# A nanobody against a bacterial metal-binding protein

The target was a bacterial metal-binding protein: MEIDAVKHAGPQTLAALETLLRAVRKHSALVERTPGSFYRKSKAHLHFHEDPAGTFADLKLGAATFTRIRATTPEEQARLLALIEQSLAS

The starting nanobody, numbered sequentially along its chain, was: ELQLVESGGGLVQAGGSLTVSCAASGFTFSRSFMHWSRQAPGKERELVATILKLGITLYADTVKGRFTISRDNAKNTLYLQMNSLKPEDTAMYYCARFALLSPDYDYWGQGTQVTVSG

Co-folded model of the target and the binder:
Amino acid sequence: MEIDAVKHAGPQTLAALETLLRAVRKHSALVERTPGSFYRKSKAHLHFHEDPAGTFADLKLGAATFTRIRATTPEEQARLLALIEQSLAS
Amino acid sequence: ELQLVESGGGLVQAGGSLTVSCAASGFTFSRSFMHWSRQAPGKERELVATILKLGITLYADTVKGRFTISRDNAKNTLYLQMNSLKPEDTAMYYCARFALLSPDYDYWGQGTQVTVSG
């Protein structure tokens, strides 16, 4: 099942996430190919999506599978940033 | 044993500056994700700033441009430089180490009080 089957964050949600996205963009290992969707070594690694329950991210933490992580509150976003950094340490 | 000890809080006039510090021990500081949070009387605790292992930072909108988080891995110390202080910055400031699996496993210091008089 492709990650594109999930509802990606729209422009308004991405605008609300701008502070978080600026922090994510500082990782040189990630390439943002479309707004809110990041690739590592030419493979999808992180993308943001919206849900009635809040803002979520799908992140590749290790193996080939994505983990869905809640990123609605500032504390959740800070934890997501830490998880992203750990995922990039190989 | 794990310890996070905040210091440097105090009374300061509006417009002033203050640096609070957090001395860490009992874990590998350089491999840890650290943050500052604060709690004002009658309010919920809120995130102030986060610093990642590689130095990437995130700030609450209410403090952006005024506060700077930093770490000194050689001294196992986390810092928060607070400039252009406002009365609404009055709070107990807490140093914390993130647990990646769940916030239930976050470790918190005892806090240091910052009071900003108008």

All structures and binding outcomes described here were computed rather than measured.

## Trial 1: T50->Q

The replacement T50->Q, in CDR2, left the predicted interaction with the target about the same. Threonine had rested against target A78, and glutamine kept that contact while adding a hydrogen bond to its backbone. Binder K53 gained a hydrogen bond to target Q86, but binder L47 lost target P74. The starting design remained the template, the best design so far.

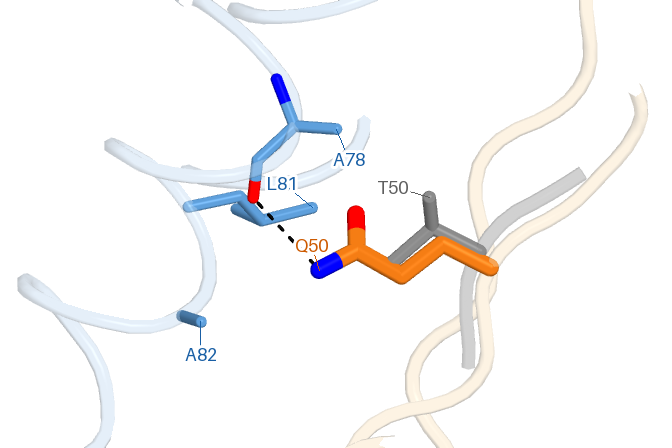
T50->Q beside target A78, L81 and A82, with the old side chain gray, the new one orange and target residues blue. Here and below, any dashes link polar atoms that lie close in one sampled model; some don't hold up in repeat predictions, and the text doesn't count them.

## Trial 2: I56->H and P103->D

Under I56->H in CDR2 and P103->D in CDR3, predicted affinity went down. Isoleucine had lain across target A23, K26 and H27, whereas histidine reached only K26. Aspartate lost proline's contact with target R79, despite carrying the complementary charge. Either loss could have been responsible, and neither replacement was kept.

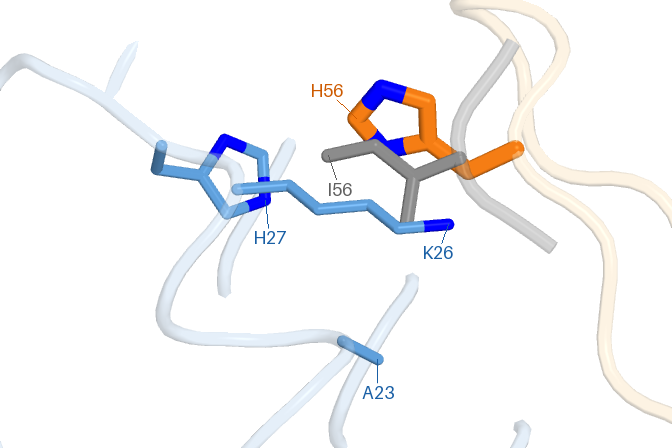
I56->H with target A23, K26 and H27.

## Trial 3: I56->T and F98->E

The variant combining I56->T with F98->E in CDR3 was predicted to bind far worse. In the template, I56 met target A23, K26 and H27, while F98 covered target A78 and R79. Both replacements removed nonpolar surface, a plausible cause, but the variant could not be placed reliably on the target and their effects were inseparable.

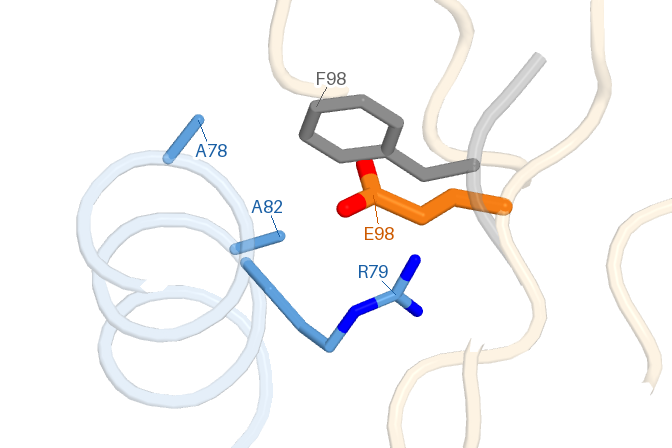
F98->E with target A78, R79 and A82.

## Trial 4: L100->N and D106->Y

Following L100->N and D106->Y, both in CDR3, the nanobody was expected to bind much more weakly. Leucine had fitted against target A82, L83 and Q86, and aspartate had formed a salt bridge with target R79. No dependable binding geometry emerged. The loss of a hydrophobic side chain, a negative charge or both may have mattered, and the template stood.

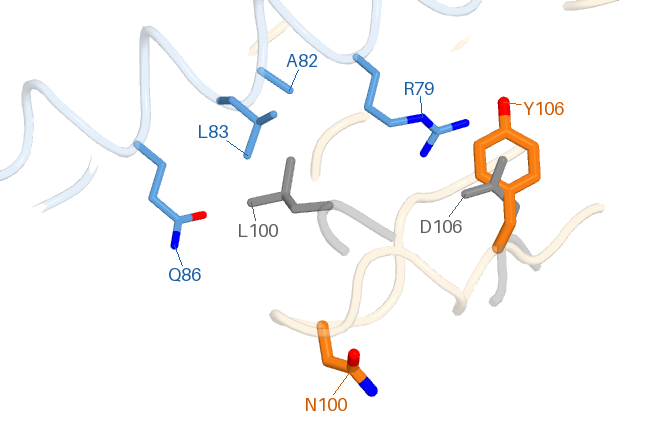
L100->N and D106->Y, laid onto the earlier design's pose, with target R79, A82, L83 and Q86.

## Trial 5: K53->Y

Variant K53->Y, in CDR2, was classed as affinity-lowering in the prediction. Lysine had been linked to target E85 by a backbone hydrogen bond, whereas tyrosine only grazed target E85 and A89. The ring may have shifted the loop enough to break that bond. A new contact between binder L101 and target L83 apparently did not compensate.

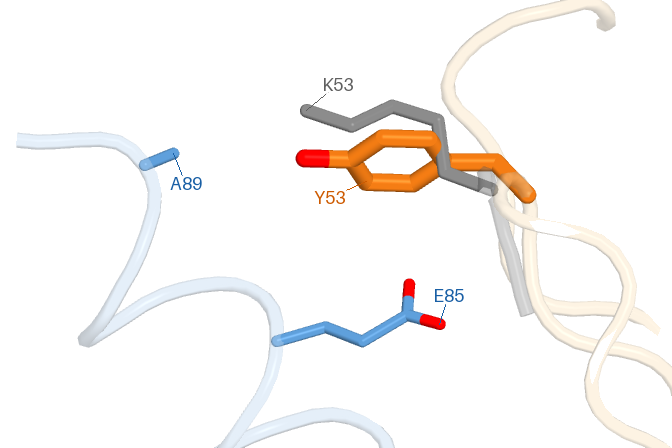
K53->Y with target E85 and A89.

## Trial 6: L52->N

The CDR2 replacement L52->N greatly weakened the modelled interaction. Leucine had nestled against L81, A82 and E85 on a target helix, and with asparagine the complex had no trustworthy arrangement. Asparagine is similar in size, which suggested a problem of polarity: an amide is costly to bury without hydrogen-bonding partners.

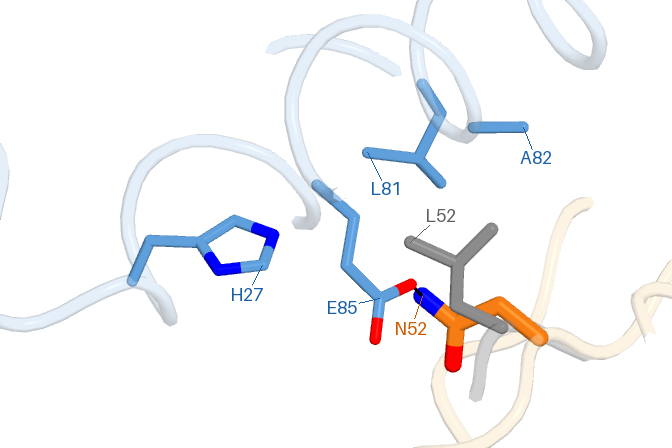
L52->N with target H27, L81, A82 and E85.

## Trial 7: L52->H

Under L52->H, computed affinity fell steeply. Leucine's contacts with target L81, A82 and E85 again gave way to an uncertain placement. Two polar side chains of different shape had fared alike, suggesting that this site favored an aliphatic group. The template kept L52.

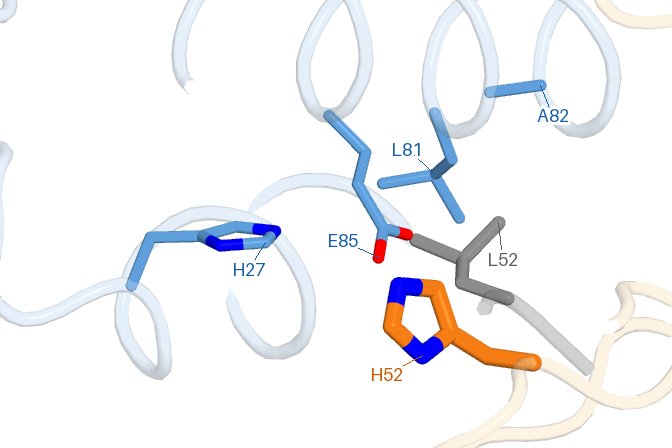
L52->H with target H27, L81, A82 and E85.

## Trial 8: A99->S and D106->L

The variant carrying A99->S and D106->L, both in CDR3, was predicted to bind worse. The template had held target R79 through a backbone hydrogen bond from A99 and the salt bridge from D106. Neither new residue made a lasting contact, and binder F98 lost target A78. The loop's hold appeared to have loosened, although neither replacement could be blamed alone. Both were set aside.

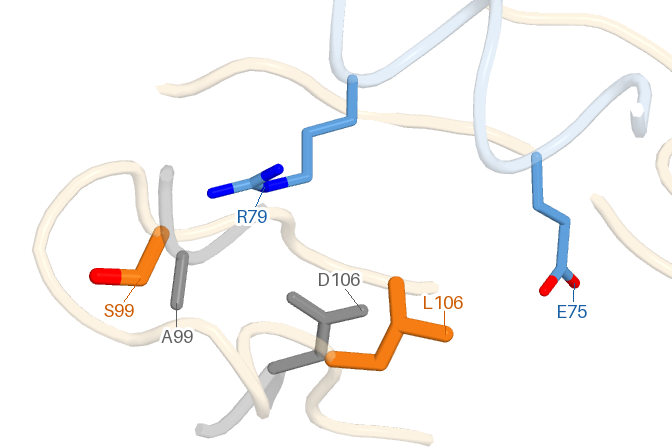
D106->L and A99->S with target E75 and R79.

## Trial 9: T50->Y

Following T50->Y, the nanobody was expected to bind more weakly. Tyrosine touched target A78 as threonine had, but binder L58 lost target T19. Since flexible glutamine had been tolerated here, the bulky, rigid ring may have crowded its neighbors.

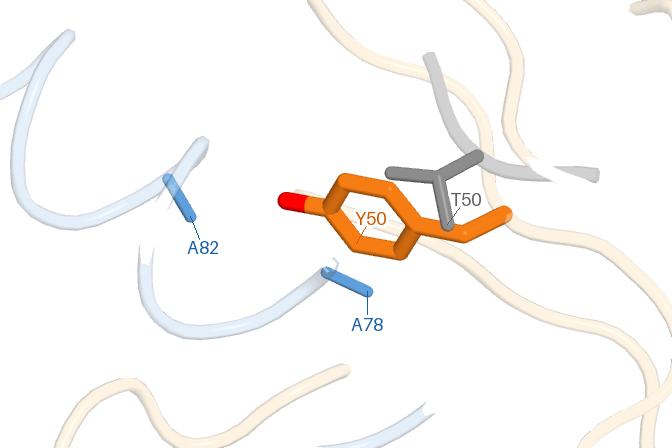
T50->Y with target A78 and A82.

## Trial 10: F33->Y

Variant F33->Y, in CDR1, was computed to be affinity-preserving. Tyrosine retained phenylalanine's contact with target A82 and added packing and a hydrogen bond with target E85, while binder L58 reached target Q77. The new bond may only have repaid the cost of displacing water from its partners. F33 stayed in the template.

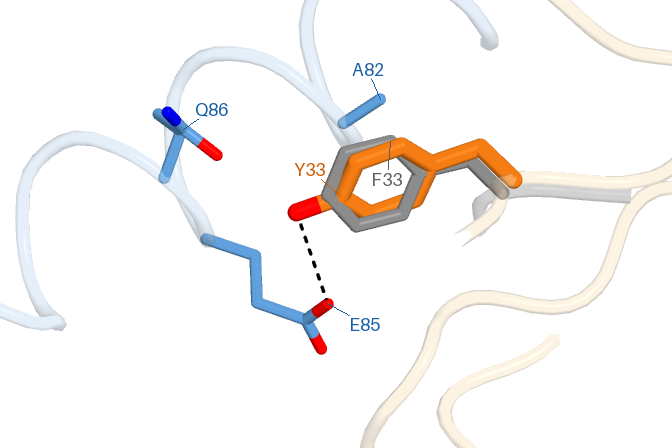
F33->Y with target A82, E85 and Q86.

## Trial 11: L58->Y

The CDR2 replacement L58->Y strengthened the predicted interaction. Leucine had contacted target T19, A78 and L81. Tyrosine kept these, extended to target L20, P74 and Q77, and hydrogen-bonded to Q77. Framework L47 of the binder also gained target A78. The larger ring probably filled the space between the target helices more completely while bringing its hydroxyl to a polar partner. This variant became the template.

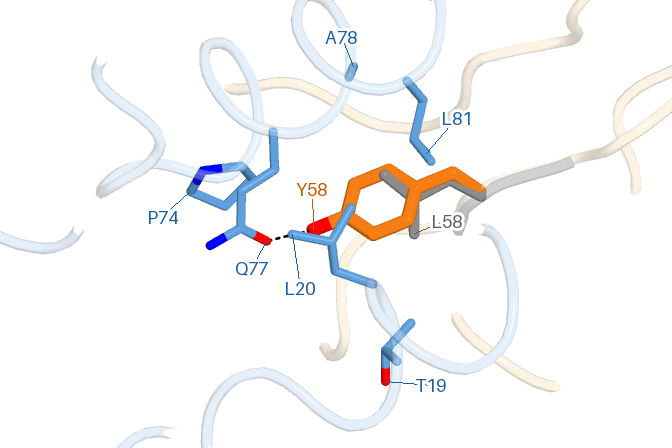
L58->Y with target T19, L20, P74, Q77, A78 and L81.

## Trial 12: F29->I and A99->S

Under F29->I in CDR1 and A99->S in CDR3, predicted affinity went up. Binder position 29 made no persistent target contact before or after, and serine preserved alanine's backbone hydrogen bond to target R79. The contacts therefore did not explain the gain, and neither replacement could be credited alone. Both entered the template.

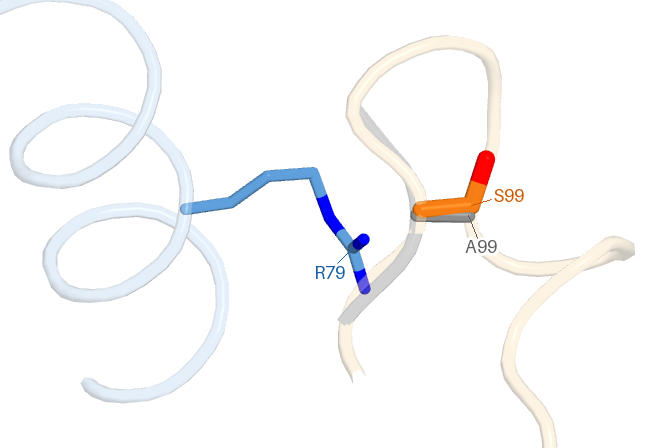
A99->S with target R79.

## Trial 13: F98->E

The F98->E variant was predicted to bind far worse. Phenylalanine had covered target A78 and R79, whereas glutamate left the complex without a reliable geometry. Made alone this time, the replacement sufficed for a large loss. The position apparently needed nonpolar packing, which an arginine's hydrocarbon stem can support, more than an opposite charge.

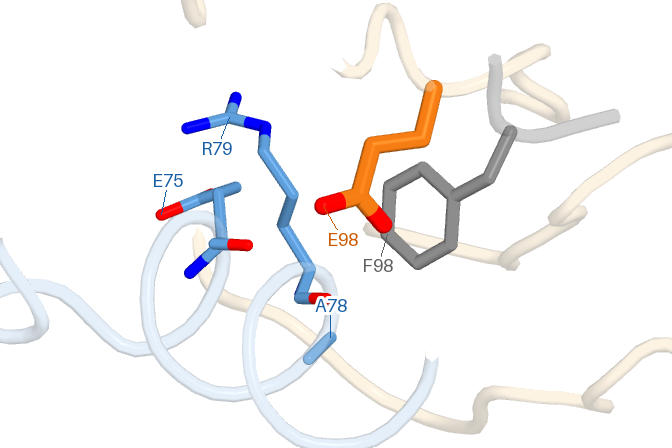
F98->E with target E75, A78 and R79.

## Trial 14: F98->M

Following F98->M, the nanobody was expected to bind more strongly. Methionine lay against target A78 and R79 just as phenylalanine had, so no new partner accounted for the gain. Its flexible chain, nonpolar unlike glutamate, may have fitted that surface more closely than a flat ring. M98 was carried forward.

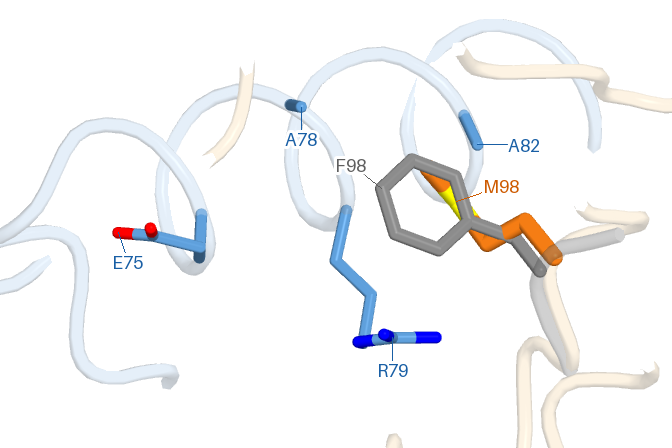
F98->M with target E75, A78, R79 and A82.

## Trial 15: P103->G and D104->G

The CDR3 variant with P103->G and D104->G was classed as affinity-preserving in the prediction. Proline's contact with target R79 disappeared, and binder position 104 remained without a stable partner. Target R79 also lost its hydrogen bond to binder S99 and its salt bridge to binder D106, but gained a backbone hydrogen bond with binder L100. The loop seemed able to engage this arginine in more than one way. The template was unchanged.

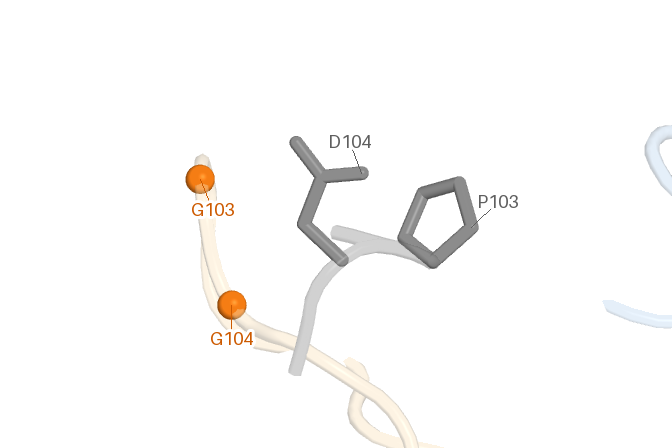
P103->G and D104->G, with the old binder laid onto the new pose.

## Trial 16: Y59->K

The CDR2 replacement Y59->K left the modelled interaction essentially unaltered. Both side chains merely brushed target T19, and the hydrogen bond from binder framework K64 to T19 was lost at no evident cost. This edge of the interface appeared permissive. The template retained Y59.

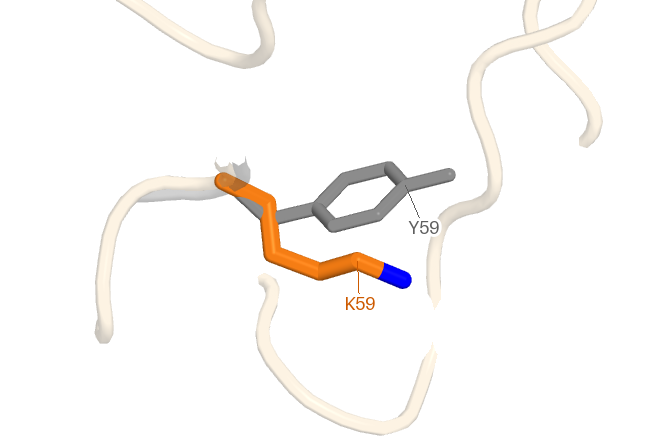
Y59->K, with no target residue near enough to be drawn.

## Trial 17: Y58->L

Under Y58->L, predicted affinity went down. Leucine still touched target T19, A78 and L81, but gave up tyrosine's packing against target P74 and Q77 and its hydrogen bond to Q77. Binder L47 also lost target P74 and A78. The reversal indicated that tyrosine's advantage persisted alongside the later replacements, and Y58 was kept.

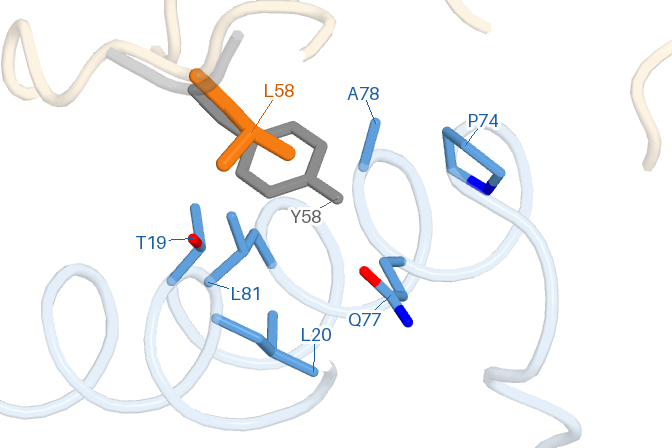
Y58->L with target T19, L20, P74, Q77, A78 and L81.

## The final template and the target's preferences

The best design came from trial 14 and carried F29->I, L58->Y, F98->M and A99->S. It was predicted to bind far better than the starting nanobody, with a confidently modelled interface.

Its sequence was: ELQLVESGGGLVQAGGSLTVSCAASGFTISRSFMHWSRQAPGKERELVATILKLGITYYADTVKGRFTISRDNAKNTLYLQMNSLKPEDTAMYYCARMSLLSPDYDYWGQGTQVTVSG

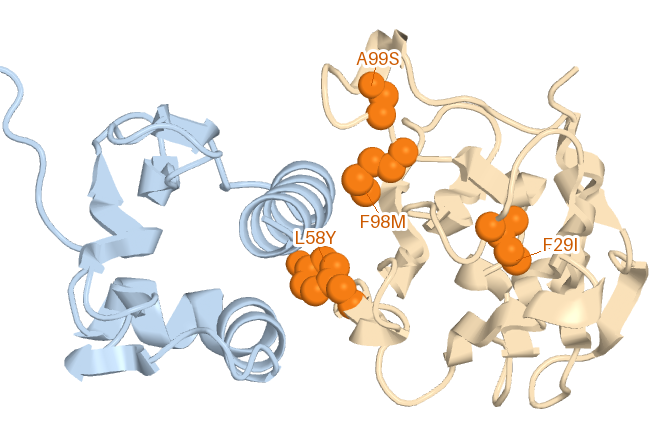
The final complex, with the target pale blue, the binder pale orange and the side chains that differ from the start as orange spheres.

The predictions favored a largely nonpolar surface, supplied mainly by CDR2 and CDR3, laid along the target helix from P74 to Q86. The clearest preferences in the binder were leucine at 52 against target L81 and A82, tyrosine at 58 reaching target Q77, and a nonpolar side chain at 98, preferably methionine, over target A78 and R79.

The favored design also kept backbone hydrogen bonds from binder K53 and L54 to target E85, and from binder S99 to target R79. Support for the binder's hydrophobic I56 and L100, its acidic D106, and I29 with S99 came only from paired replacements, and the D106 salt bridge was once lost without penalty.

In the binder, the predictions argued against polar residues at 52, glutamate at 98, and tyrosine at 50 or 53. Positions 33, 59, 103 and 104 tolerated some change. Extra hydrogen bonds from 33 or 50 brought no predicted gain, whereas the one from 58, accompanied by much broader packing, was part of a clear improvement.